User: The target is an HTH MarR-type domain-containing protein: MEGPGNGAGRMWLIQQRIDSEIGDSGLTRLSWMAAAHVEDSPGLTIGDLAGRLEVGRATAGQLVDRMVQGGWVERWASPDDRRAQIVTATPKARAMLEELAPRQSALEDEILQDLSADERRILLALLERIRARLGR

The starting binder is a nanobody: EVQLVESGGGVVQPGGSLRLSCAASGFTIKYYYMAWYRQAAGIERELIASIATNGDIYYVDSVKGRFTISRDNSENTMYLQMNSLRAEDTGLYYCARYRFALGLFYYWGQGTLVTVSS

Predicted structure:
């Protein structure tokens, strides 16, 4: 039996909490996620980033343009494909991600607070199996 | 620049001990869920031990009582003390940084090799 409050309500609350925690940082939630992905995976193309953010390529391109104008990222021609652009984080973005890390940490603790250590391990193991199947 | 660099691997006899280090740079380790994974030849990586942002520690059953995860925030380094090593502990050991908000994506170190052989 499925209720509208199980999955949908939890996802909305996560989005709302992320927005709340980064509101004064100079980054939107989508920009924060982009900067975090670029930091965690150096050499991402704009196409890869679009996939990570689950947005269209045009949307990712527009986001990257705004982030370049804000000094958060730089784009470069890919050494492997000159038609592709890769995105790298600037020192400004890395400093802001570090400034936000305590808030991120607190949010993750709050979201996971009802899970035991064993339950957190199981969740991560299941996510890892999914990630491995998808080749990520 | 974000980096994770594992060290401390080597060849050791059964029953021996090793201490692995994961030196982090470019971020503050205590704000992230950190973990040790192990990969034996031909097998997928498996979670061995983790330390959550709130300090909660987890171990897989096969290493409980033998392995100890810890972190030293002043050195920005995570450790795995491995005692009473067995042949089945042989593998490549990775440290990993995880942001739960990013779902399926981990930042991985390069790995350090542990070989337990007589």
């Amino acid at each position: 039996m499925e209720g509208p409050g199980n999955g949908a309500g939890r996802m909305w609350l996560i989005q709302q909490r992320i927005d709340s925690e980064i509101g004064d940082s100079g980054l939107t939630r989508l920009s924060w996620m982009a900067a975090a992905h670029v930091e965690d995976s150096p050499g991402l193309t704009i196409g890869d980033l679009a996939g990570r953010l689950e947005v269209g390529r045009a949307t990712a391109g527009q986001l990257v343009d705004r982030m370049v104008q804000g000094g958060w990222v730089e784009r470069w021609a890919s050494p492997d494909d000159r038609r592709a652009q890769i995105v790298t984080a600037t020192p400004k973005a890395r400093a802001m991600l570090e400034e936000l890390a305590p808030r991120q940490s607190a949010l993750e603790d709050e979201i996971l607070q009802d899970l035991s250590a064993d339950e957190r391990r199981i969740l991560l193991a299941l996510l890892e199996r999914i990630r491995a199947r998808l080749g990520r | 620049e974000v980096q994770l660099v594992e060290s401390g691997g080597g060849v050791v006899q059964p029953g021996g001990s090793l201490r692995l280090s994961c030196a982090a740079s470019g971020f503050t380790i205590k704000y992230y869920y950190m973990a040790w994974y192990r990969q034996a030849a031909g097998i997928e990586r498996e979670l061995i031990a983790s330390i959550a942002t709130n300090g909660d520690i987890y171990y897989v059953d096969s290493v409980k009582g033998r392995f100890t995860i810890s972190r030293d925030n002043s050195e920005n380094t995570m450790y795995l003390q491995m005692n009473s090593l067995r042949a089945e502990d042989t593998g490549l050991y990775y440290c990993a940084r995880y942001r739960f908000a990013l779902g399926l994506f981990y930042y991985w170190g390069q790995g350090t090799l542990v070989t337990v052989s007589s």

Where does it sit?

Reply: On an almost entirely helical site. The nanobody's CDR3 reaches the target's hydrophobic W32, A36, L112 and L124 and its acidic E39, D40 and E108. CDR1 lies along target residues E98 to S105, while CDR2 meets target D109, D118 and R121. Numbering is sequential along each chain, with no antibody scheme. All structures and binding effects here are computed rather than measured.

User: With the starting design as the reference, is the R99F/F105Y variant predicted to be worse at binding?

Reply: Yes, worse. Binder R99 forms salt bridges with target E39 and D40, and binder F105 rests against target H37 and R52. Phenylalanine cannot replace that charge pairing, a plausible cost, but the variant has no reliable modelled placement to confirm it.

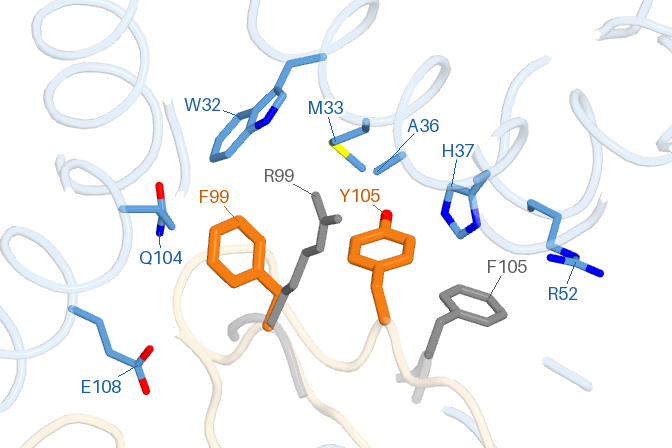
R99F/F105Y, with old side chains in gray, new ones in orange, and target residues including A36, H37 and R52 in blue. Dashes in these pictures mark polar contacts in a single prediction; the text counts only contacts that most of the models share.

User: Should I expect Y31L/L102P to leave binding intact, or change it?

Reply: Expect a change, much for the worse. In the reference, binder Y31 covers target A101, P102 and S105, while binder L102 touches target A36 and H37. The new contacts are too uncertain to describe. Leucine may cover less surface than the ring, and proline may distort CDR3.

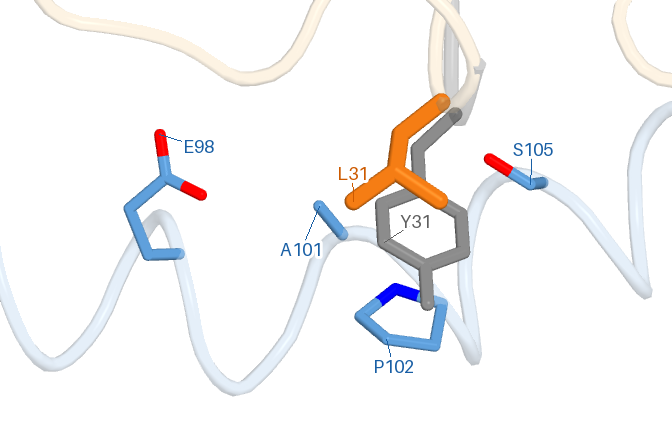
Y31L beside target E98, A101, P102 and S105.

User: Does T53I/N54V give better predicted affinity than the reference has?

Reply: No, poorer affinity. Binder I53 still touches target S105 but lacks the hydroxyl that hydrogen-bonds to target D109, which may explain the drop. Binder position 54 only grazes target D109 and R120 either way. Elsewhere, binder Y58 loses its hydrogen bond to target R121.

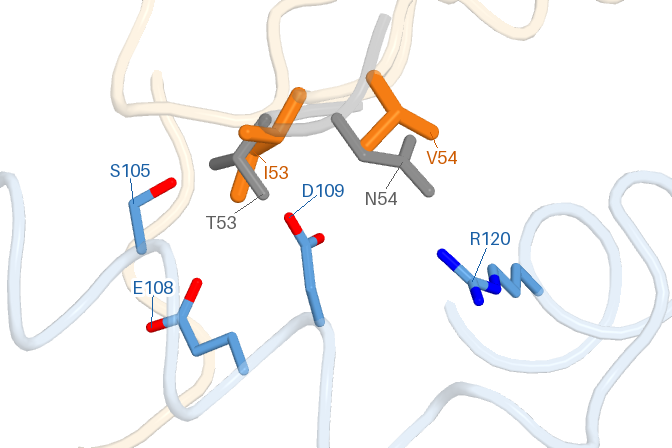
T53I/N54V near target S105, D109 and R120.

User: Does the A101L/L102F variant show enhanced affinity in the predictions?

Reply: Yes, enhanced, and it becomes the reference. Binder residue 101 trades contact with target W32 for packing against Q104, L107 and E108, plus a backbone hydrogen bond to E108. Binder residue 102, previously against target A36 and H37, now spans I18, W32, M33 and A36, with a backbone hydrogen bond to H37. Together, the larger side chains probably fill this largely nonpolar region better. Binder Y106 also gains a hydrogen bond to target E128.

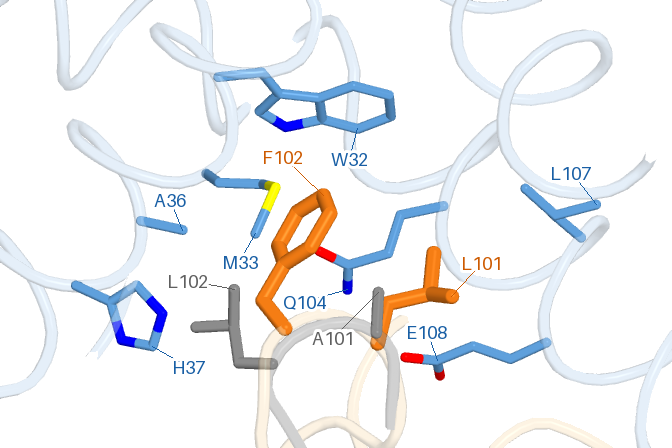
A101L/L102F among target W32, M33, A36, Q104, L107 and E108.

User: In the computational model, does A52E/R99L tighten or loosen the complex?

Reply: It loosens the complex. Binder E52 forms a salt bridge with target R120, which alanine hardly reaches. However, binder L99 only packs against target Q104 and E108, giving up arginine's salt bridge to D40 and hydrogen bond to Q104. Binder R97 also loses its bridge to target E39. These losses seem to outweigh the new pairing.

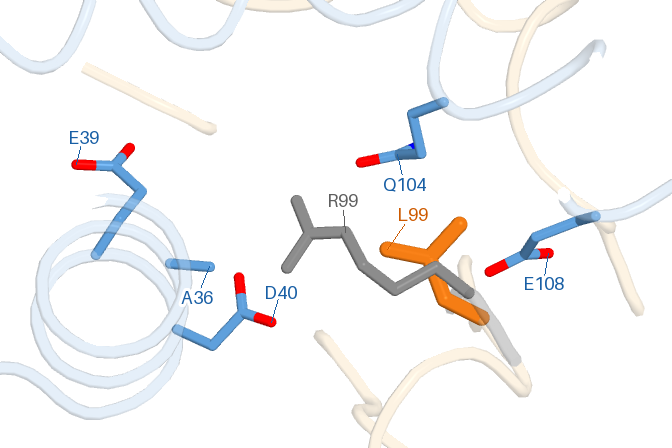
R99L with target A36, E39, D40, Q104 and E108.

User: Is Y31V/Y106V predicted to help or hurt?

Reply: It hurts badly. The mutations remove one ring from target A101, P102 and S105, and another that hydrogen-bonds to target E128. Valine may be too short to substitute, but the variant cannot be placed with confidence, so the cause stays open.

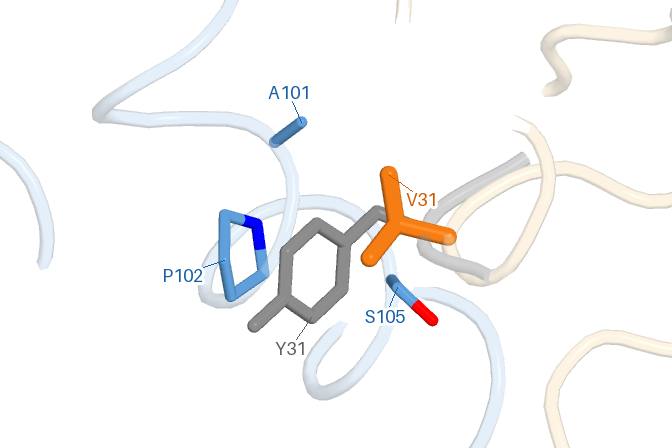
Y31V next to target A101, P102 and S105.

User: Is Y31Q/F105D modelled as worse at binding than the reference?

Reply: Yes, worse. Binder Q31 keeps target A101 and P102 but loses S105. Binder D105 gives up the ring's packing against target H37, R52 and R131 and puts a negative charge near D40, where repulsion is likely. Binder T28 also loses its hydrogen bonds to target E98.

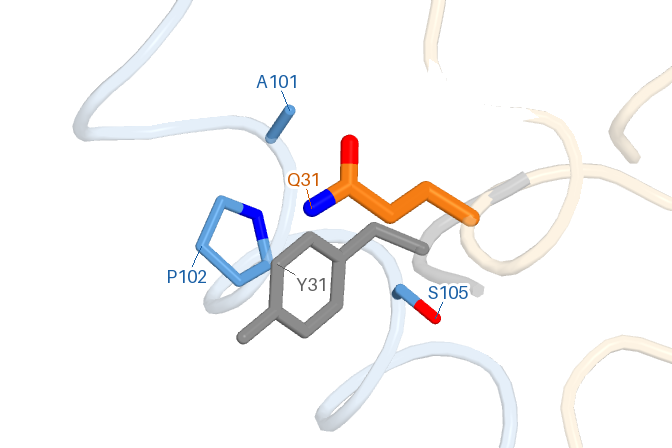
Y31Q alongside target A101, P102 and S105.

User: Should I expect binding to stay intact with Y33T/Y58Q, or to change?

Reply: Expect it to change for the worse. Binder Y33 only brushes the target, and threonine there makes no lasting contact. Binder Q58 retains target R121 and adds A117. Those local changes explain little, though farther away binder F102 and L104 lose backbone hydrogen bonds to target H37 and R131, respectively.

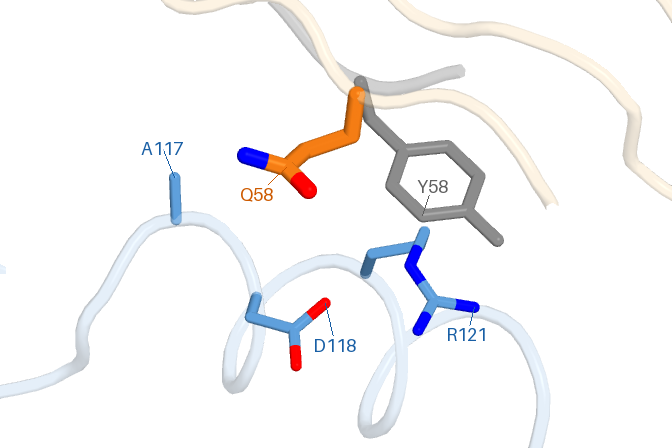
Y58Q near target A117, D118 and R121.

User: Does T53S/F100L give this binder better computed affinity?

Reply: No, poorer affinity. Binder S53 keeps the hydrogen bond to target D109 and adds one to S105. Binder L100 keeps its backbone bond to target E108 and still touches L112 and L124, but loses the ring's packing against E108 and L123. Binder R97 and R99 each lose a salt bridge too, so the smaller side chain may seat CDR3 less well.

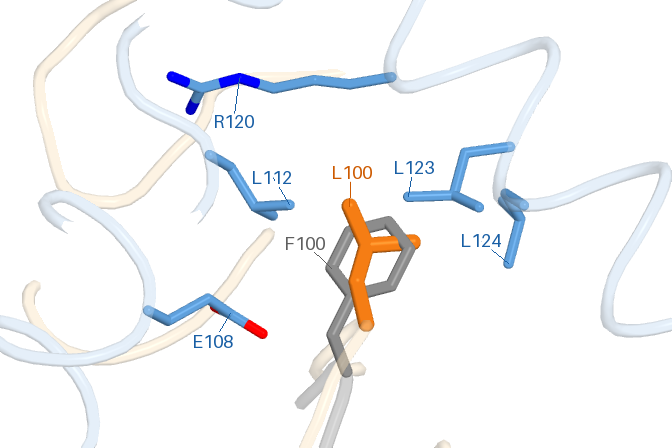
F100L amid target E108, L112, L123 and L124.

User: Does T53S/Y98E show enhanced predicted affinity over the reference?

Reply: No, comparable, so the reference stays. Binder S53 again bonds to target S105 and D109. Binder residue 98 swaps packing against target L124 for a salt bridge with R121, while binder F102 loses some contacts. The result casts suspicion on F100L in the previous trial, although Y98E could be masking a cost of serine.

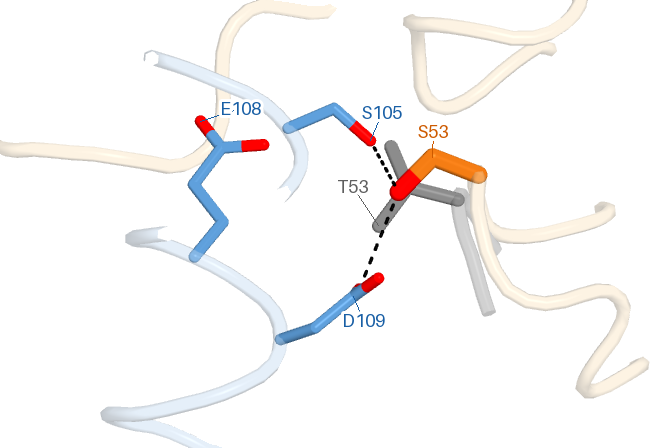
T53S beside target S105, E108 and D109.

User: Does F105Y/Y106G tighten or loosen the modelled complex?

Reply: It tightens the complex, and both mutations join the reference. Binder Y105 keeps the ring contacts with target H37, R52 and R131. Binder G106 gives up target E128, but binder Y98 takes over hydrogen bonding to it, and binder Y58 regains its bond to target R121. Glycine may let the loop settle differently, though neither mutation is tested alone.

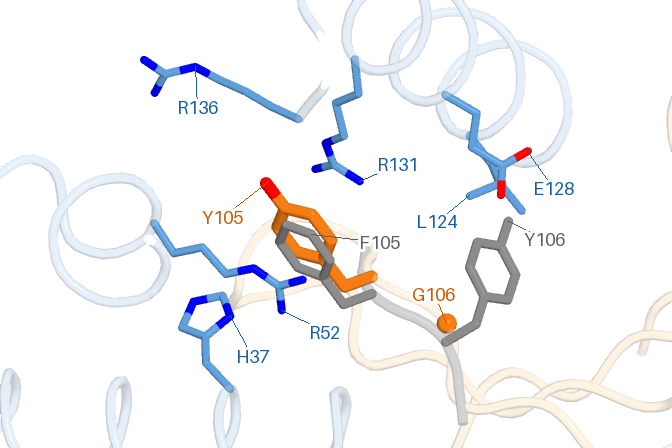
F105Y/Y106G with target H37, R52, E128 and R131.

User: Does N54D/R97Y help or hurt predicted binding?

Reply: It hurts a great deal. Binder D54 turns a hydrogen bond with target R120 into a salt bridge, but sits near the like-charged target D109. Binder Y97 touches and hydrogen-bonds to target D40, replacing arginine's salt bridges to both E39 and D40. Each mutation plausibly worsens the charge match with an acidic patch.

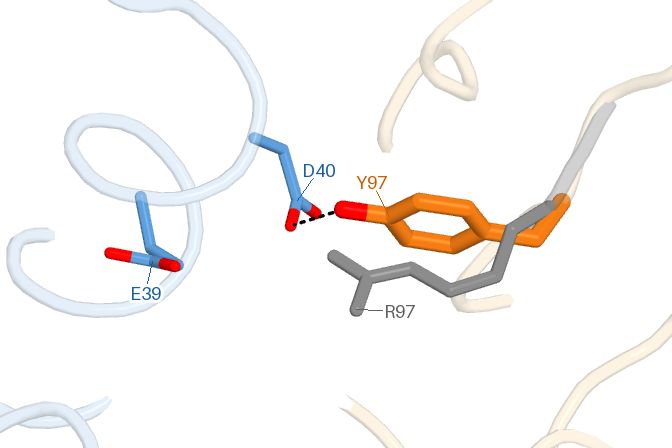
R97Y facing target E39 and D40.

User: Is the T28S/Y98N variant expected to bind worse than the reference?

Reply: Yes, far worse. Binder S28 preserves both hydrogen bonds to target E98, whereas binder N98 loses tyrosine's contacts with target L124 and E128. That suggests Y98N is the costlier mutation: unlike the earlier glutamate, asparagine finds no replacement partner.

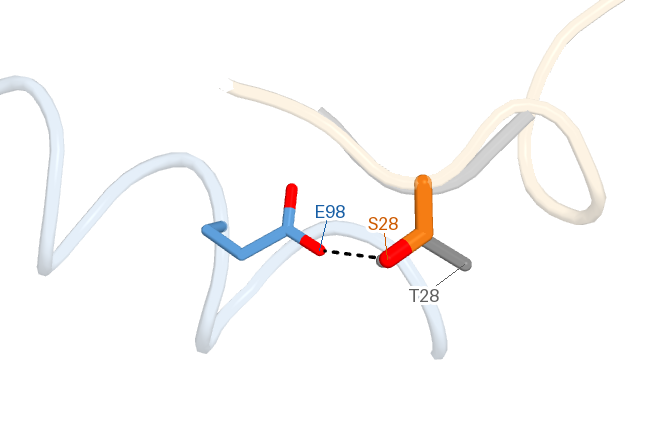
T28S next to target E98.

User: Should I expect N54D/F100L to preserve binding, or alter it?

Reply: Expect weaker binding. Binder D54 again pairs with target R120 while lying close to D109. Binder L100 keeps its backbone bond and gains target L124, but again loses packing against E108 and L123. Binder Y98 also loses its bond to target E128. Since this trial shares N54D with the much poorer N54D/R97Y, losing R97 looks especially costly.

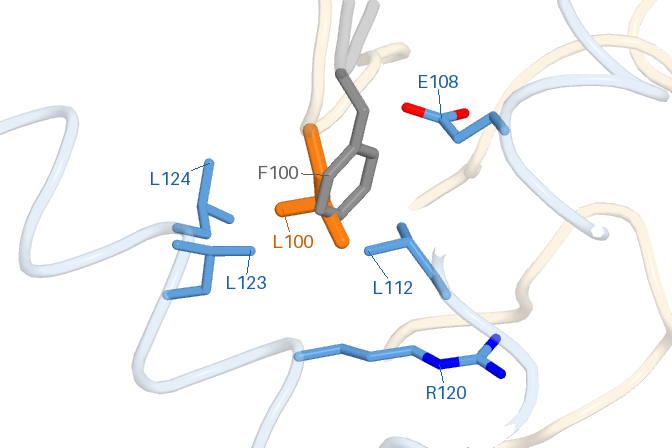
F100L among target E108, L112, R120, L123 and L124.

User: Does Y58N/L104G give better modelled affinity than the reference has?

Reply: Yes, better affinity, making this the new reference. Binder N58 keeps tyrosine's contacts with target A117, D118 and R121, and hydrogen-bonds to D118 as well as R121. A compact amide seems to suit those oppositely charged neighbours. Binder G104 sheds packing against target L123, L124 and L127 but retains the backbone bond to R131, which may matter more there than the side chain.

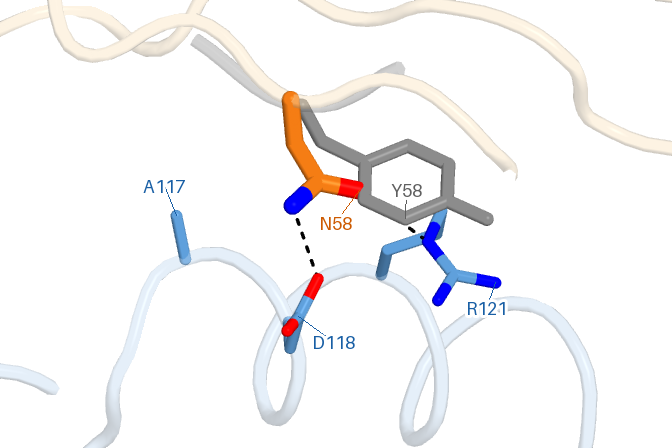
Y58N beside target A117, D118 and R121.

User: Does the T53S/F102Y variant show enhanced computed affinity?

Reply: No, diminished. Binder S53 keeps target D109 and adds a bond to S105. Binder Y102 still covers target W32, M33 and A36 and adds packing against I18 and H37, but the backbone hydrogen bond to H37 disappears. A hydroxyl may be unwelcome in these nonpolar surroundings, though T53S could contribute.

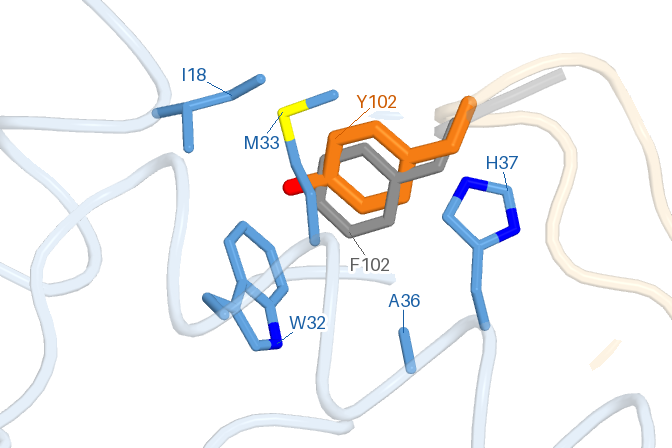
F102Y against target I18, W32, M33, A36 and H37.

User: In the model, does Y32V/Y105P tighten or loosen the complex?

Reply: It loosens it greatly. Binder V32 loses tyrosine's contact with target A101. Binder P105 only skims target E128 and R131, where the ring lies against H37, R52 and R131. The nanobody shifts, and binder N58 loses hold of target D118. Proline may reshape the loop as well as removing aromatic surface.

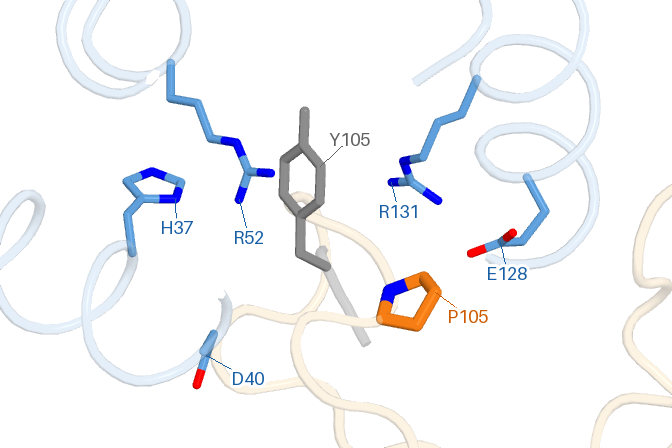
Y105P near target H37, R52, E128 and R131.

User: Which design comes out best overall?

Reply: The one carrying Y58N/A101L/L102F/L104G/F105Y/Y106G. It is predicted to bind far better than the start, with a confidently modelled interface.

Its sequence is: EVQLVESGGGVVQPGGSLRLSCAASGFTIKYYYMAWYRQAAGIERELIASIATNGDINYVDSVKGRFTISRDNSENTMYLQMNSLRAEDTGLYYCARYRFLFGGYGYWGQGTLVTVSS

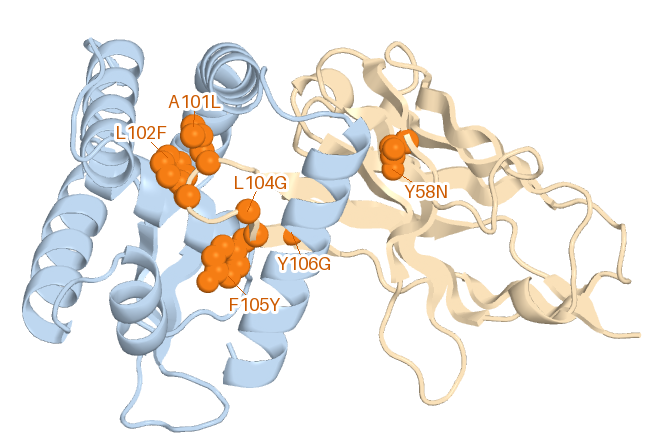
The whole final complex, with the target pale blue, the binder pale orange, and side chains that differ from the start as orange spheres.

User: What does this target want from a binder?

Reply: The predictions favor a CDR3 that combines positive charge with a bulky hydrophobic stretch. Binder R97 and R99 pair with target E39 and D40. Binder F100, L101 and F102 cover nonpolar surface around target L112, L107 and W32, with backbone bonds to E108 and H37. Binder 105 suits an aromatic ring, and binder 98 a side chain that reaches a partner, while glycine fits at 104 and 106.

Outside CDR3, they favor binder tyrosines at 31 and 32 against the helix around target A101, a hydroxyl at binder 53 for target D109, and asparagine at binder 58 for target D118 and R121.

Because the mutations come in pairs, these individual preferences are inferences. On that basis, avoid removing the two arginines, shrinking the rings at binder 31, 32, 100 or 105, placing acids beside target D40 or D109, and putting proline at binder 102 or 105.